Biochemist: What are the two sequences?

Structural biologist: The target is a DUF1659 domain-containing protein from Lactobacillus: MAFEKLSQSVQFNYVNEGKYGKNGKTREYKNVKFDAGADQLLTVGGALSNLMGDELGKATLITKHAIKKD

The starting binder is a nanobody, numbered sequentially rather than by an antibody scheme: QVQLQESGGGLVQAGGSLRLSCAASGSTDSIVYVGWYRQAPGKQRELLASINKVLPDIYADSVKDRFTISRDNAKNTVYLQINSLKPEDTAVYYCNSEIALSRGGSADYWGQGTQVTVSS

Co-folded model of the target and the binder:
Amino acid sequence: MAFEKLSQSVQFNYVNEGKYGKNGKTREYKNVKFDAGADQLLTVGGALSNLMGDELGKATLITKHAIKKD
Amino acid sequence: QVQLQESGGGLVQAGGSLRLSCAASGSTDSIVYVGWYRQAPGKQRELLASINKVLPDIYADSVKDRFTISRDNAKNTVYLQINSLKPEDTAVYYCNSEIALSRGGSADYWGQGTQVTVSS
Repeated sequence: MAFEKLSQSVQFNYVNEGKYGKNGKTREYKNVKFDAGADQLLTVGGALSNLMGDELGKATLITKHAIKKD
Repeated sequence: QVQLQESGGGLVQAGGSLRLSCAASGSTDSIVYVGWYRQAPGKQRELLASINKVLPDIYADSVKDRFTISRDNAKNTVYLQINSLKPEDTAVYYCNSEIALSRGGSADYWGQGTQVTVSS
């Protein structure tokens, strides 16, 4: 029995209390490469925050797996 | 260290096209992200399109039908094809690259910009 990765997405939460309130604004990006590194993801999320003028708060990687029989 | 050089700007009539180039030199294998931005006088710099190592290419909604980002790995060059140009596209176009550093830091590098002027 083994896990097989099916897909990955990343959620970046951007912080600006005046603009978004205490919960921030979450943007999700699908089709994240399976070998993506955490440093690489944080760098990309930070680069995208410059467009918004907002601080990158949290980043969450979401990975979906199949559970394979035998 | 990364150095970036933009080229391909100029004066063009409305409806025209240009291909902007962002040539990278130095420690180019470390680049994780390249973004094309523009800034018109008195306006904030805006992201137009980006290419990176971990996600699909990202486009601003305002330009996704007209602009295309691409990469030539052999030349370490990222291109922005800008079609159906309008006078409101007049701006200085910049490329930016970012390198992931160990322990969560990053370094970013900017070119000097290339002027695009669209006449009616």

Biochemist: And the site?

Structural biologist: It is a largely nonpolar helical face of the target, from D39 to L51, beside strand residue Y29 and a loop carrying N31, V32, K33 and A36. The binder's CDR2 sits between helix and loop, while CDR1 and CDR3 lie along the helix. Every structure and binding outcome here comes from a prediction model, not from measurement.

Biochemist: Which way does affinity move with the binder substitutions V32H and Y33A?

Structural biologist: Sharply downward, by prediction. In the starting binder, these CDR1 residues rest against the target's Q40 and A47, respectively. The mutant has no reliable placement. A more polar residue at 32 or the missing ring at 33 could be responsible.

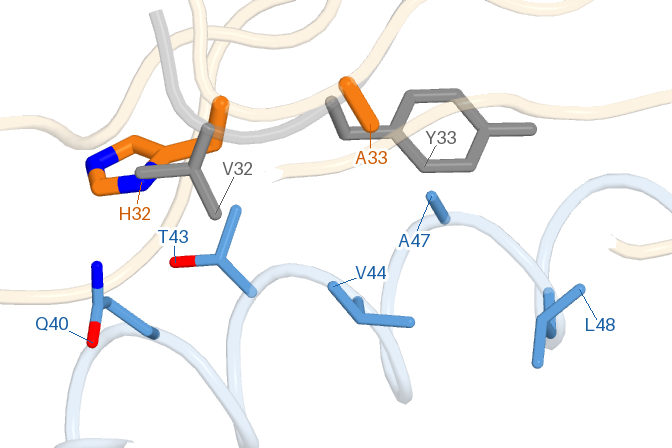
V32H and Y33A near target Q40 and A47, with old side chains gray, new ones orange and target residues blue. The close-ups each come from a single predicted structure, whose polar contacts are dashed; the discussion ignores those that don't recur across predictions.

Biochemist: Would I regret ordering P56D with G104I?

Structural biologist: Not really; predicted binding is about unchanged, so neither is kept. Aspartate preserves proline's contact with target N31 and adds a hydrogen bond to it. Isoleucine loses glycine's faint contact with target D39, and binder Y37 reaches target L51. An extra hydrogen bond need not bring a net gain.

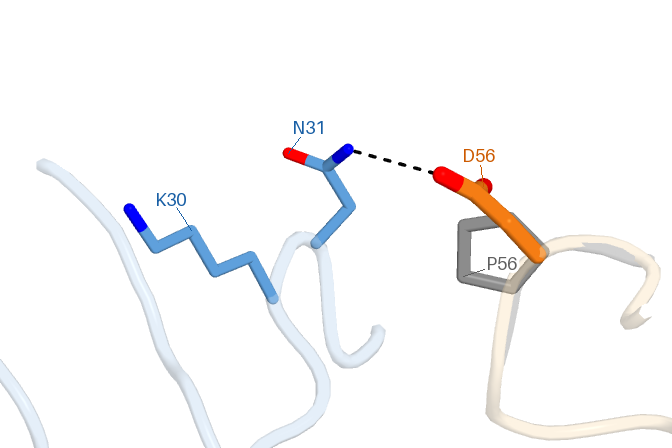
P56D beside target K30 and N31.

Biochemist: Is the N52W, G105H mutant worth pursuing?

Structural biologist: No, it is predicted to bind far worse. Asparagine touches target V44; tryptophan also reaches L48 and L51, but the binder shifts, losing contacts that include its V54 with target L41. Histidine loses glycine's light touch on target T43. I suspect the large ring pushes its neighbours out of place.

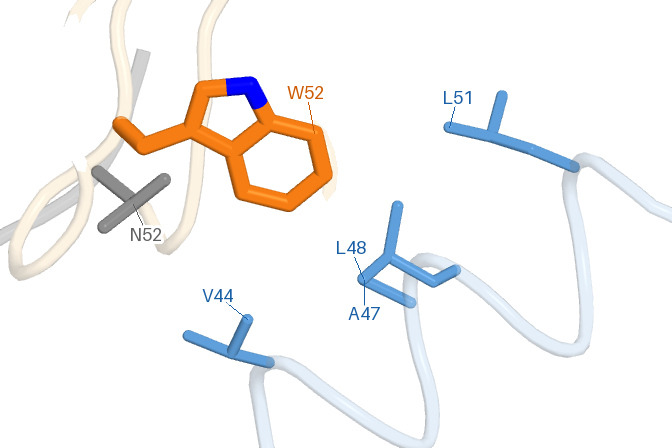
N52W among target V44, A47, L48 and L51.

Biochemist: After N52G and L55E, how does binding compare with the best design so far?

Structural biologist: Far worse in the model, which cannot settle on a complex. Binder L55 normally nestles among the target's Y29, V32 and V44, where burying a charge would probably be costly. Glycine also removes the side chain that meets V44 from position 52, so the blame may be shared.

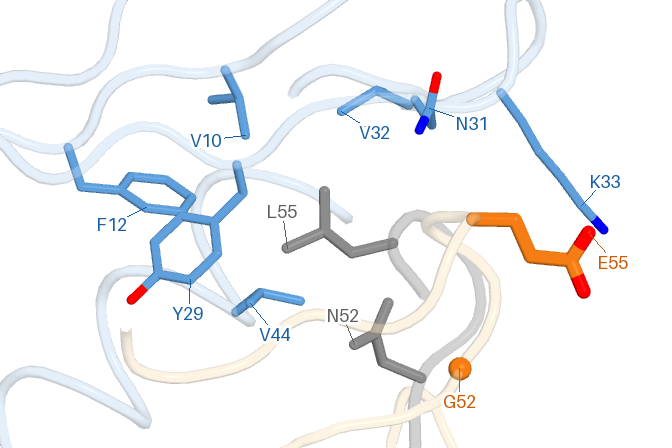
N52G and L55E near target Y29, V32 and V44.

Biochemist: Do V32I and L55S strengthen or weaken the complex?

Structural biologist: They are predicted to weaken it greatly, leaving no trustworthy pose. Isoleucine only adds a carbon to the binder residue beside target Q40. Serine is too short and polar to replace leucine in its hydrophobic patch, making it the likelier cause.

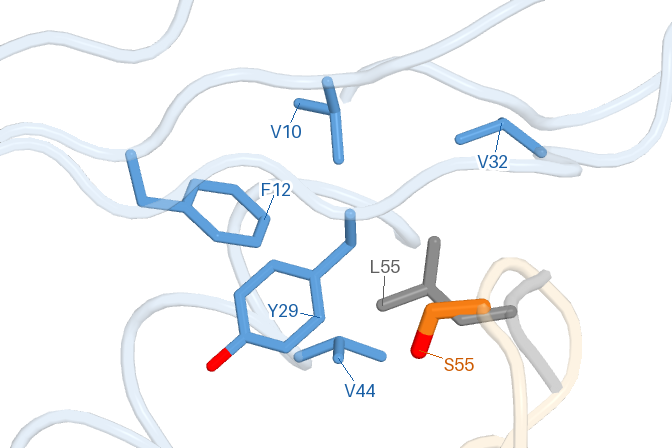
L55S, laid onto the earlier design's pose, near target Y29, V32 and V44.

Biochemist: Does the Y33L, L101P mutant gain or lose affinity?

Structural biologist: It loses predicted affinity. Leucine keeps tyrosine's contact with target A47 and adds V44. At 101, leucine grazes target D39, and proline grazes both D39 and T43. These contacts don't explain the loss, though proline might restrict CDR3's shape.

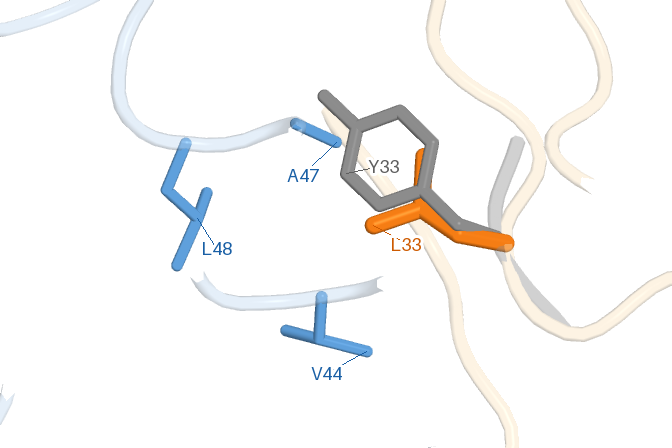
Y33L facing target V44, A47 and L48.

Biochemist: Which way does affinity go with V54S and S106R?

Structural biologist: Steeply downward in the prediction, with no dependable binding mode. Binder V54 fits among target A36, Q40, L41 and V44, and its backbone hydrogen-bonds to the backbone of target K33. Serine could still make that bond but probably fills the hollow poorly. Arginine might also crowd target T43, which S106 touches.

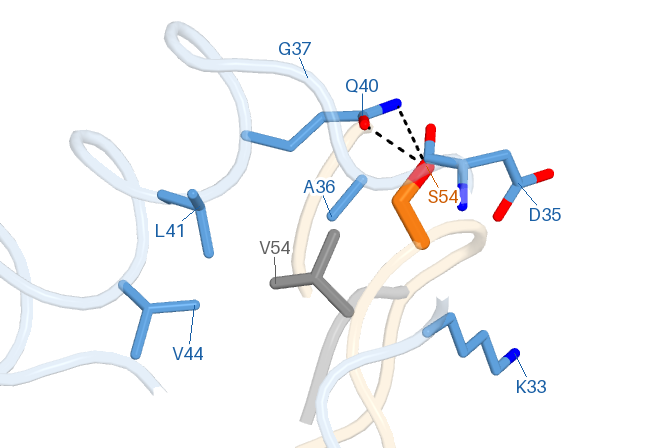
V54S near target K33, A36, Q40, L41 and V44.

Biochemist: Would I regret L55P with L101W?

Structural biologist: Probably; computed binding is far worse, and the placement is uncertain. Proline shortens the reach toward the target's Y29, V32 and V44, and could distort the backbone next to binder V54. Tryptophan adds bulk where leucine only skims target D39, with an effect I can't separate.

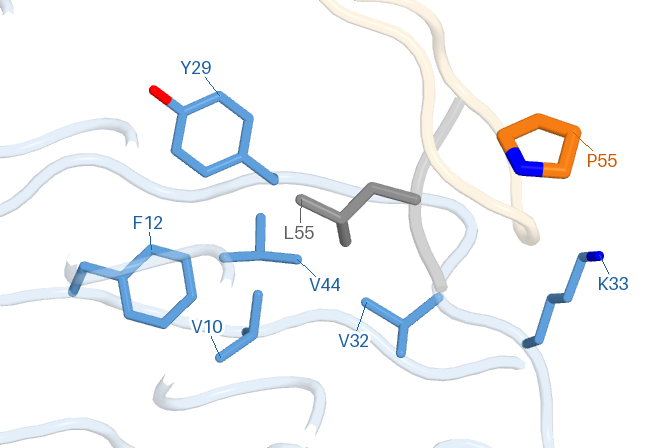
L55P, laid onto the earlier design's pose, near target Y29, V32 and V44.

Biochemist: Is S50I with E98T worth pursuing?

Structural biologist: Not for binding, which is predicted to stay about level. Serine only brushes target L48, whereas isoleucine sits against A47 and L48. Position 98 trades target A47 for T43. Binder Y37 gains a hydrogen bond to target N50, but binder V54 loses target V44 and binder A100 loses target D39. The changes may cancel.

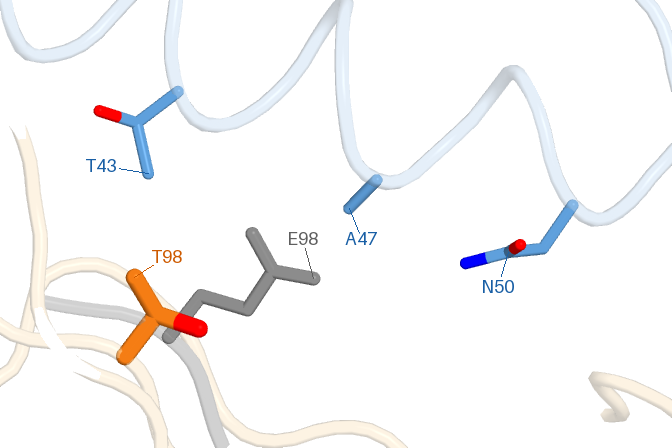
E98T near target T43, A47 and N50.

Biochemist: How does the K53E, I99L mutant compare?

Structural biologist: It binds comparably in the model. Position 53 just skirts target K33 and Q40 with either charge, and position 99 stays marginal to target T43. Glutamate near a lysine looks attractive, but no salt bridge appears.

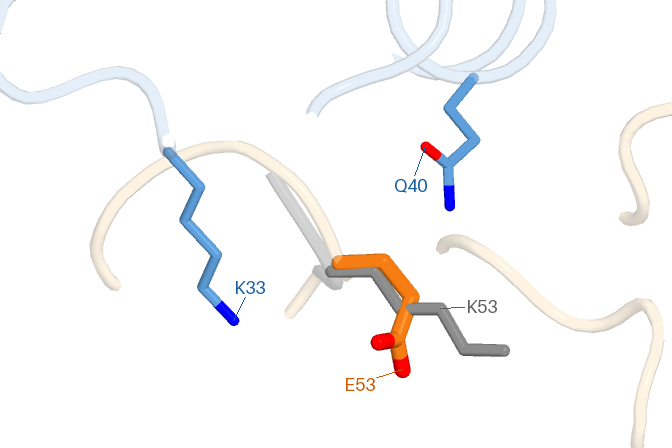
K53E beside target K33 and Q40.

Biochemist: Do P56L and L101A strengthen or weaken the complex?

Structural biologist: They weaken it greatly, by prediction. Leucine still meets target N31, as proline does, and alanine gives up only a faint contact with target D39. That doesn't account for such a drop. The earlier aspartate mutant suggests proline itself is dispensable at 56.

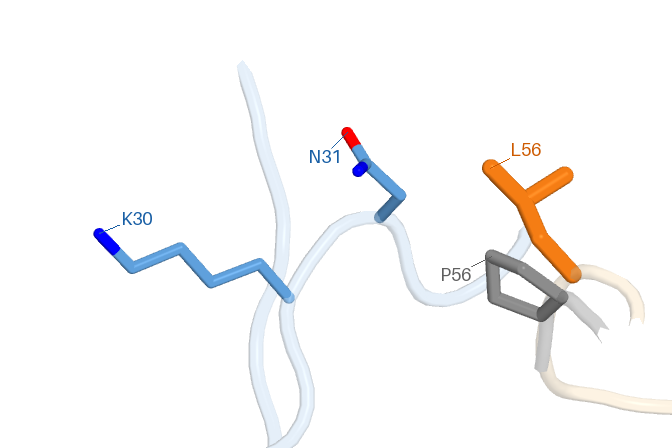
P56L beside target K30 and N31.

Biochemist: Does N52M with K53E gain or lose affinity?

Structural biologist: It loses a great deal of predicted affinity, and no convincing complex forms. K53E was tolerated alongside I99L, so suspicion falls on methionine, which may be too long for asparagine's place against target V44.

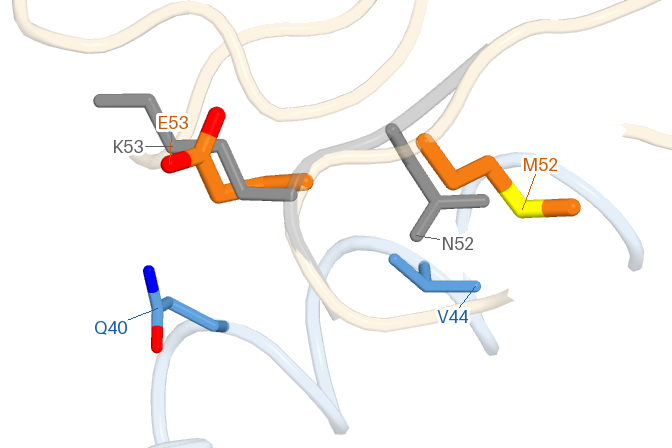
N52M and K53E near target Q40 and V44.

Biochemist: Where does affinity move with N52S and G105R?

Structural biologist: Upward, by prediction, so this mutant replaces the start as the best design so far. Serine touches target V44 more lightly than asparagine, and arginine, like glycine, only grazes target T43. The contacts offer no clear explanation. Serine might ease a tight fit, or arginine might alter CDR3's shape.

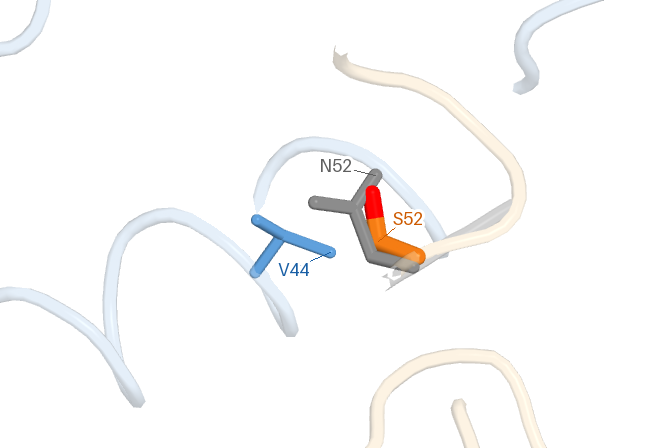
N52S next to target V44.

Biochemist: Would I regret adding I58V and E98K?

Structural biologist: No, predicted binding improves, and both are carried forward. Valine keeps isoleucine's contacts with target Y29 and L48. Lysine spans target T43 and A47, where glutamate meets only A47.

The binder's framework also engages more: Y37 touches target N50, R45 forms a backbone hydrogen bond with it, and L47 reaches target L48. Meanwhile, binder G104 loses a backbone hydrogen bond to target D39, and binder S106 leaves target T43. Either substitution might let the framework settle closer.

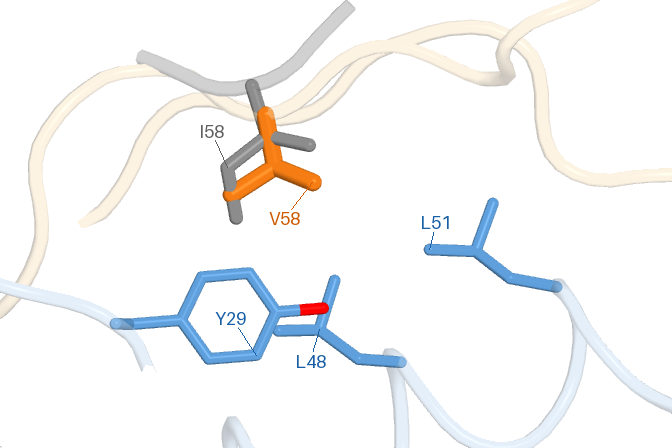
I58V near target Y29, L48 and L51.

Biochemist: Is D57L with S102P worth pursuing?

Structural biologist: Not for binding; the prediction hardly changes, so neither stays. Position 57 makes no lasting target contact with either residue, and proline skims target D39 as serine does. A hydrophobic side chain presumably offers little without a surface to cover.

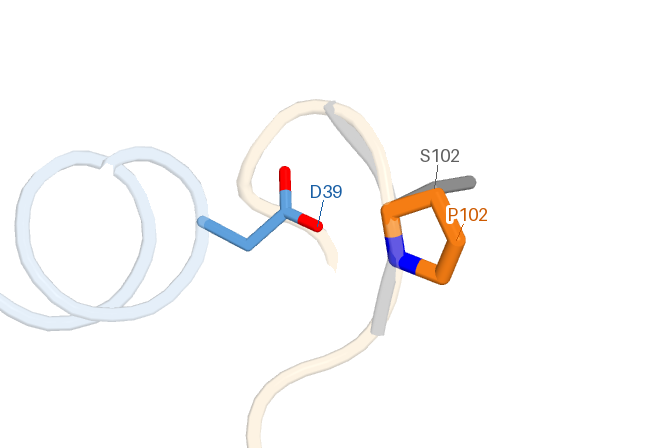
S102P near target D39.

Biochemist: How does the S52F, L55F mutant compare with the best design so far?

Structural biologist: It is predicted to bind far worse. Both rings keep the old contacts, with target V44 from 52 and the target's Y29, V32 and V44 from 55, and both add L48. Binder K53 gains a backbone hydrogen bond to target K33. However, binder Y33 loses target V44, and binder Y37 and R45 lose target N50. The bulk may prop the surfaces apart.

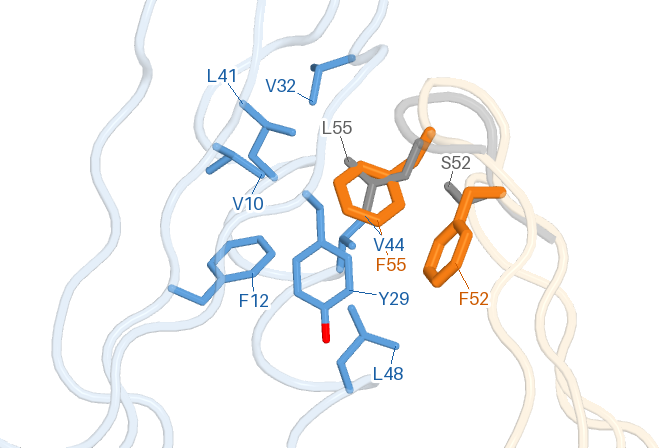
S52F and L55F near target Y29, V32, V44 and L48.

Biochemist: Do Y33F and S52Y strengthen or weaken the complex?

Structural biologist: They weaken it considerably in the model. Phenylalanine keeps target A47 but loses V44. Tyrosine at 52 reaches beyond target V44 to L48, while the framework loses the Y37 and R45 contacts with target N50 and the L47 contact with target L48. Crowding at 52 again seems likely, though Y33F may contribute.

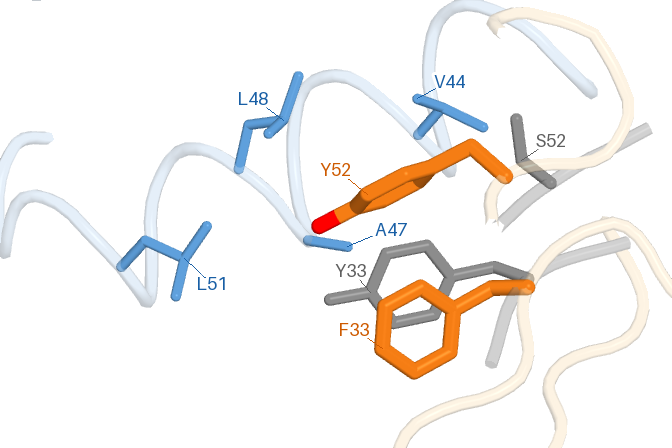
Y33F and S52Y near target V44, A47, L48 and L51.

Biochemist: Does S52N with S102P gain or lose affinity?

Structural biologist: Neither, by prediction, so the best design so far stands. Asparagine meets target V44 as serine does, and position 102 still grazes target D39, although binder R45 loses its hydrogen bond to target N50. Since S102P was also tolerated earlier, serine and asparagine look interchangeable here. That hints that G105R mattered in the earlier gain, without proving it.

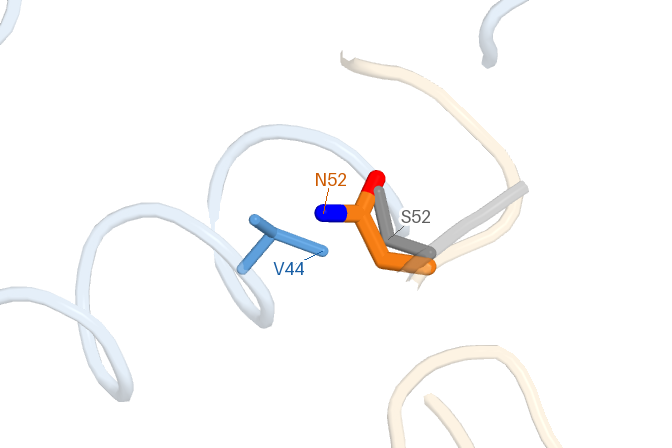
S52N next to target V44.

Biochemist: Which design is best overall?

Structural biologist: The one carrying N52S, I58V, E98K and G105R, with a confidently modelled interface and far better predicted binding than the start: QVQLQESGGGLVQAGGSLRLSCAASGSTDSIVYVGWYRQAPGKQRELLASISKVLPDVYADSVKDRFTISRDNAKNTVYLQINSLKPEDTAVYYCNSKIALSRGRSADYWGQGTQVTVSS

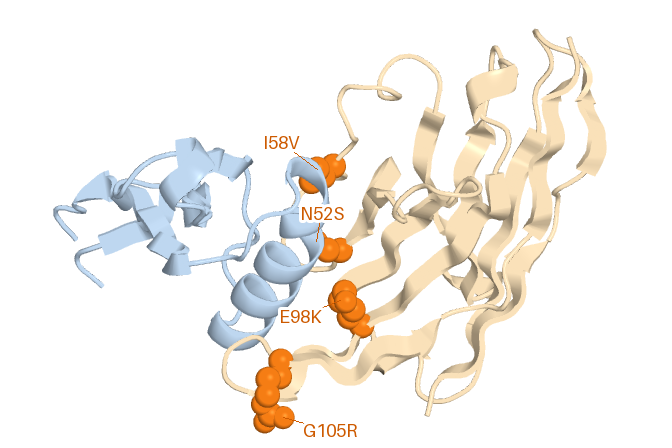
The final complex, with the target pale blue, the binder pale orange and side chains that differ from the start as orange spheres.

Biochemist: So what does this target want from a binder?

Structural biologist: The predictions favor a compact, hydrophobic CDR2. Binder V54 fits against target A36, Q40, L41 and V44 while pairing with the K33 backbone. Binder L55 covers the target's Y29, V32 and V44, and an aliphatic residue at 58 meets its Y29 and L48. Position 52 suits a small polar residue, serine or asparagine.

Along the helix, they favor keeping binder V32 and Y33, with lysine at 98 across target T43 and A47. Binder R103 and R105 make backbone hydrogen bonds with target D39 and T43, respectively, and framework Y37, R45 and L47 gather around target N50.

The predictions argue against bulky residues at 52, serine at 54, and charged, small polar, proline or aromatic replacements at 55. Every mutant altering binder L101 also fares worse, despite its slight contact, whereas 53, 57, 99 and 102 look more forgiving. All substitutions came in pairs, so these preferences are inferences, but they favor a close fit across the whole face over extra contacts from one large side chain.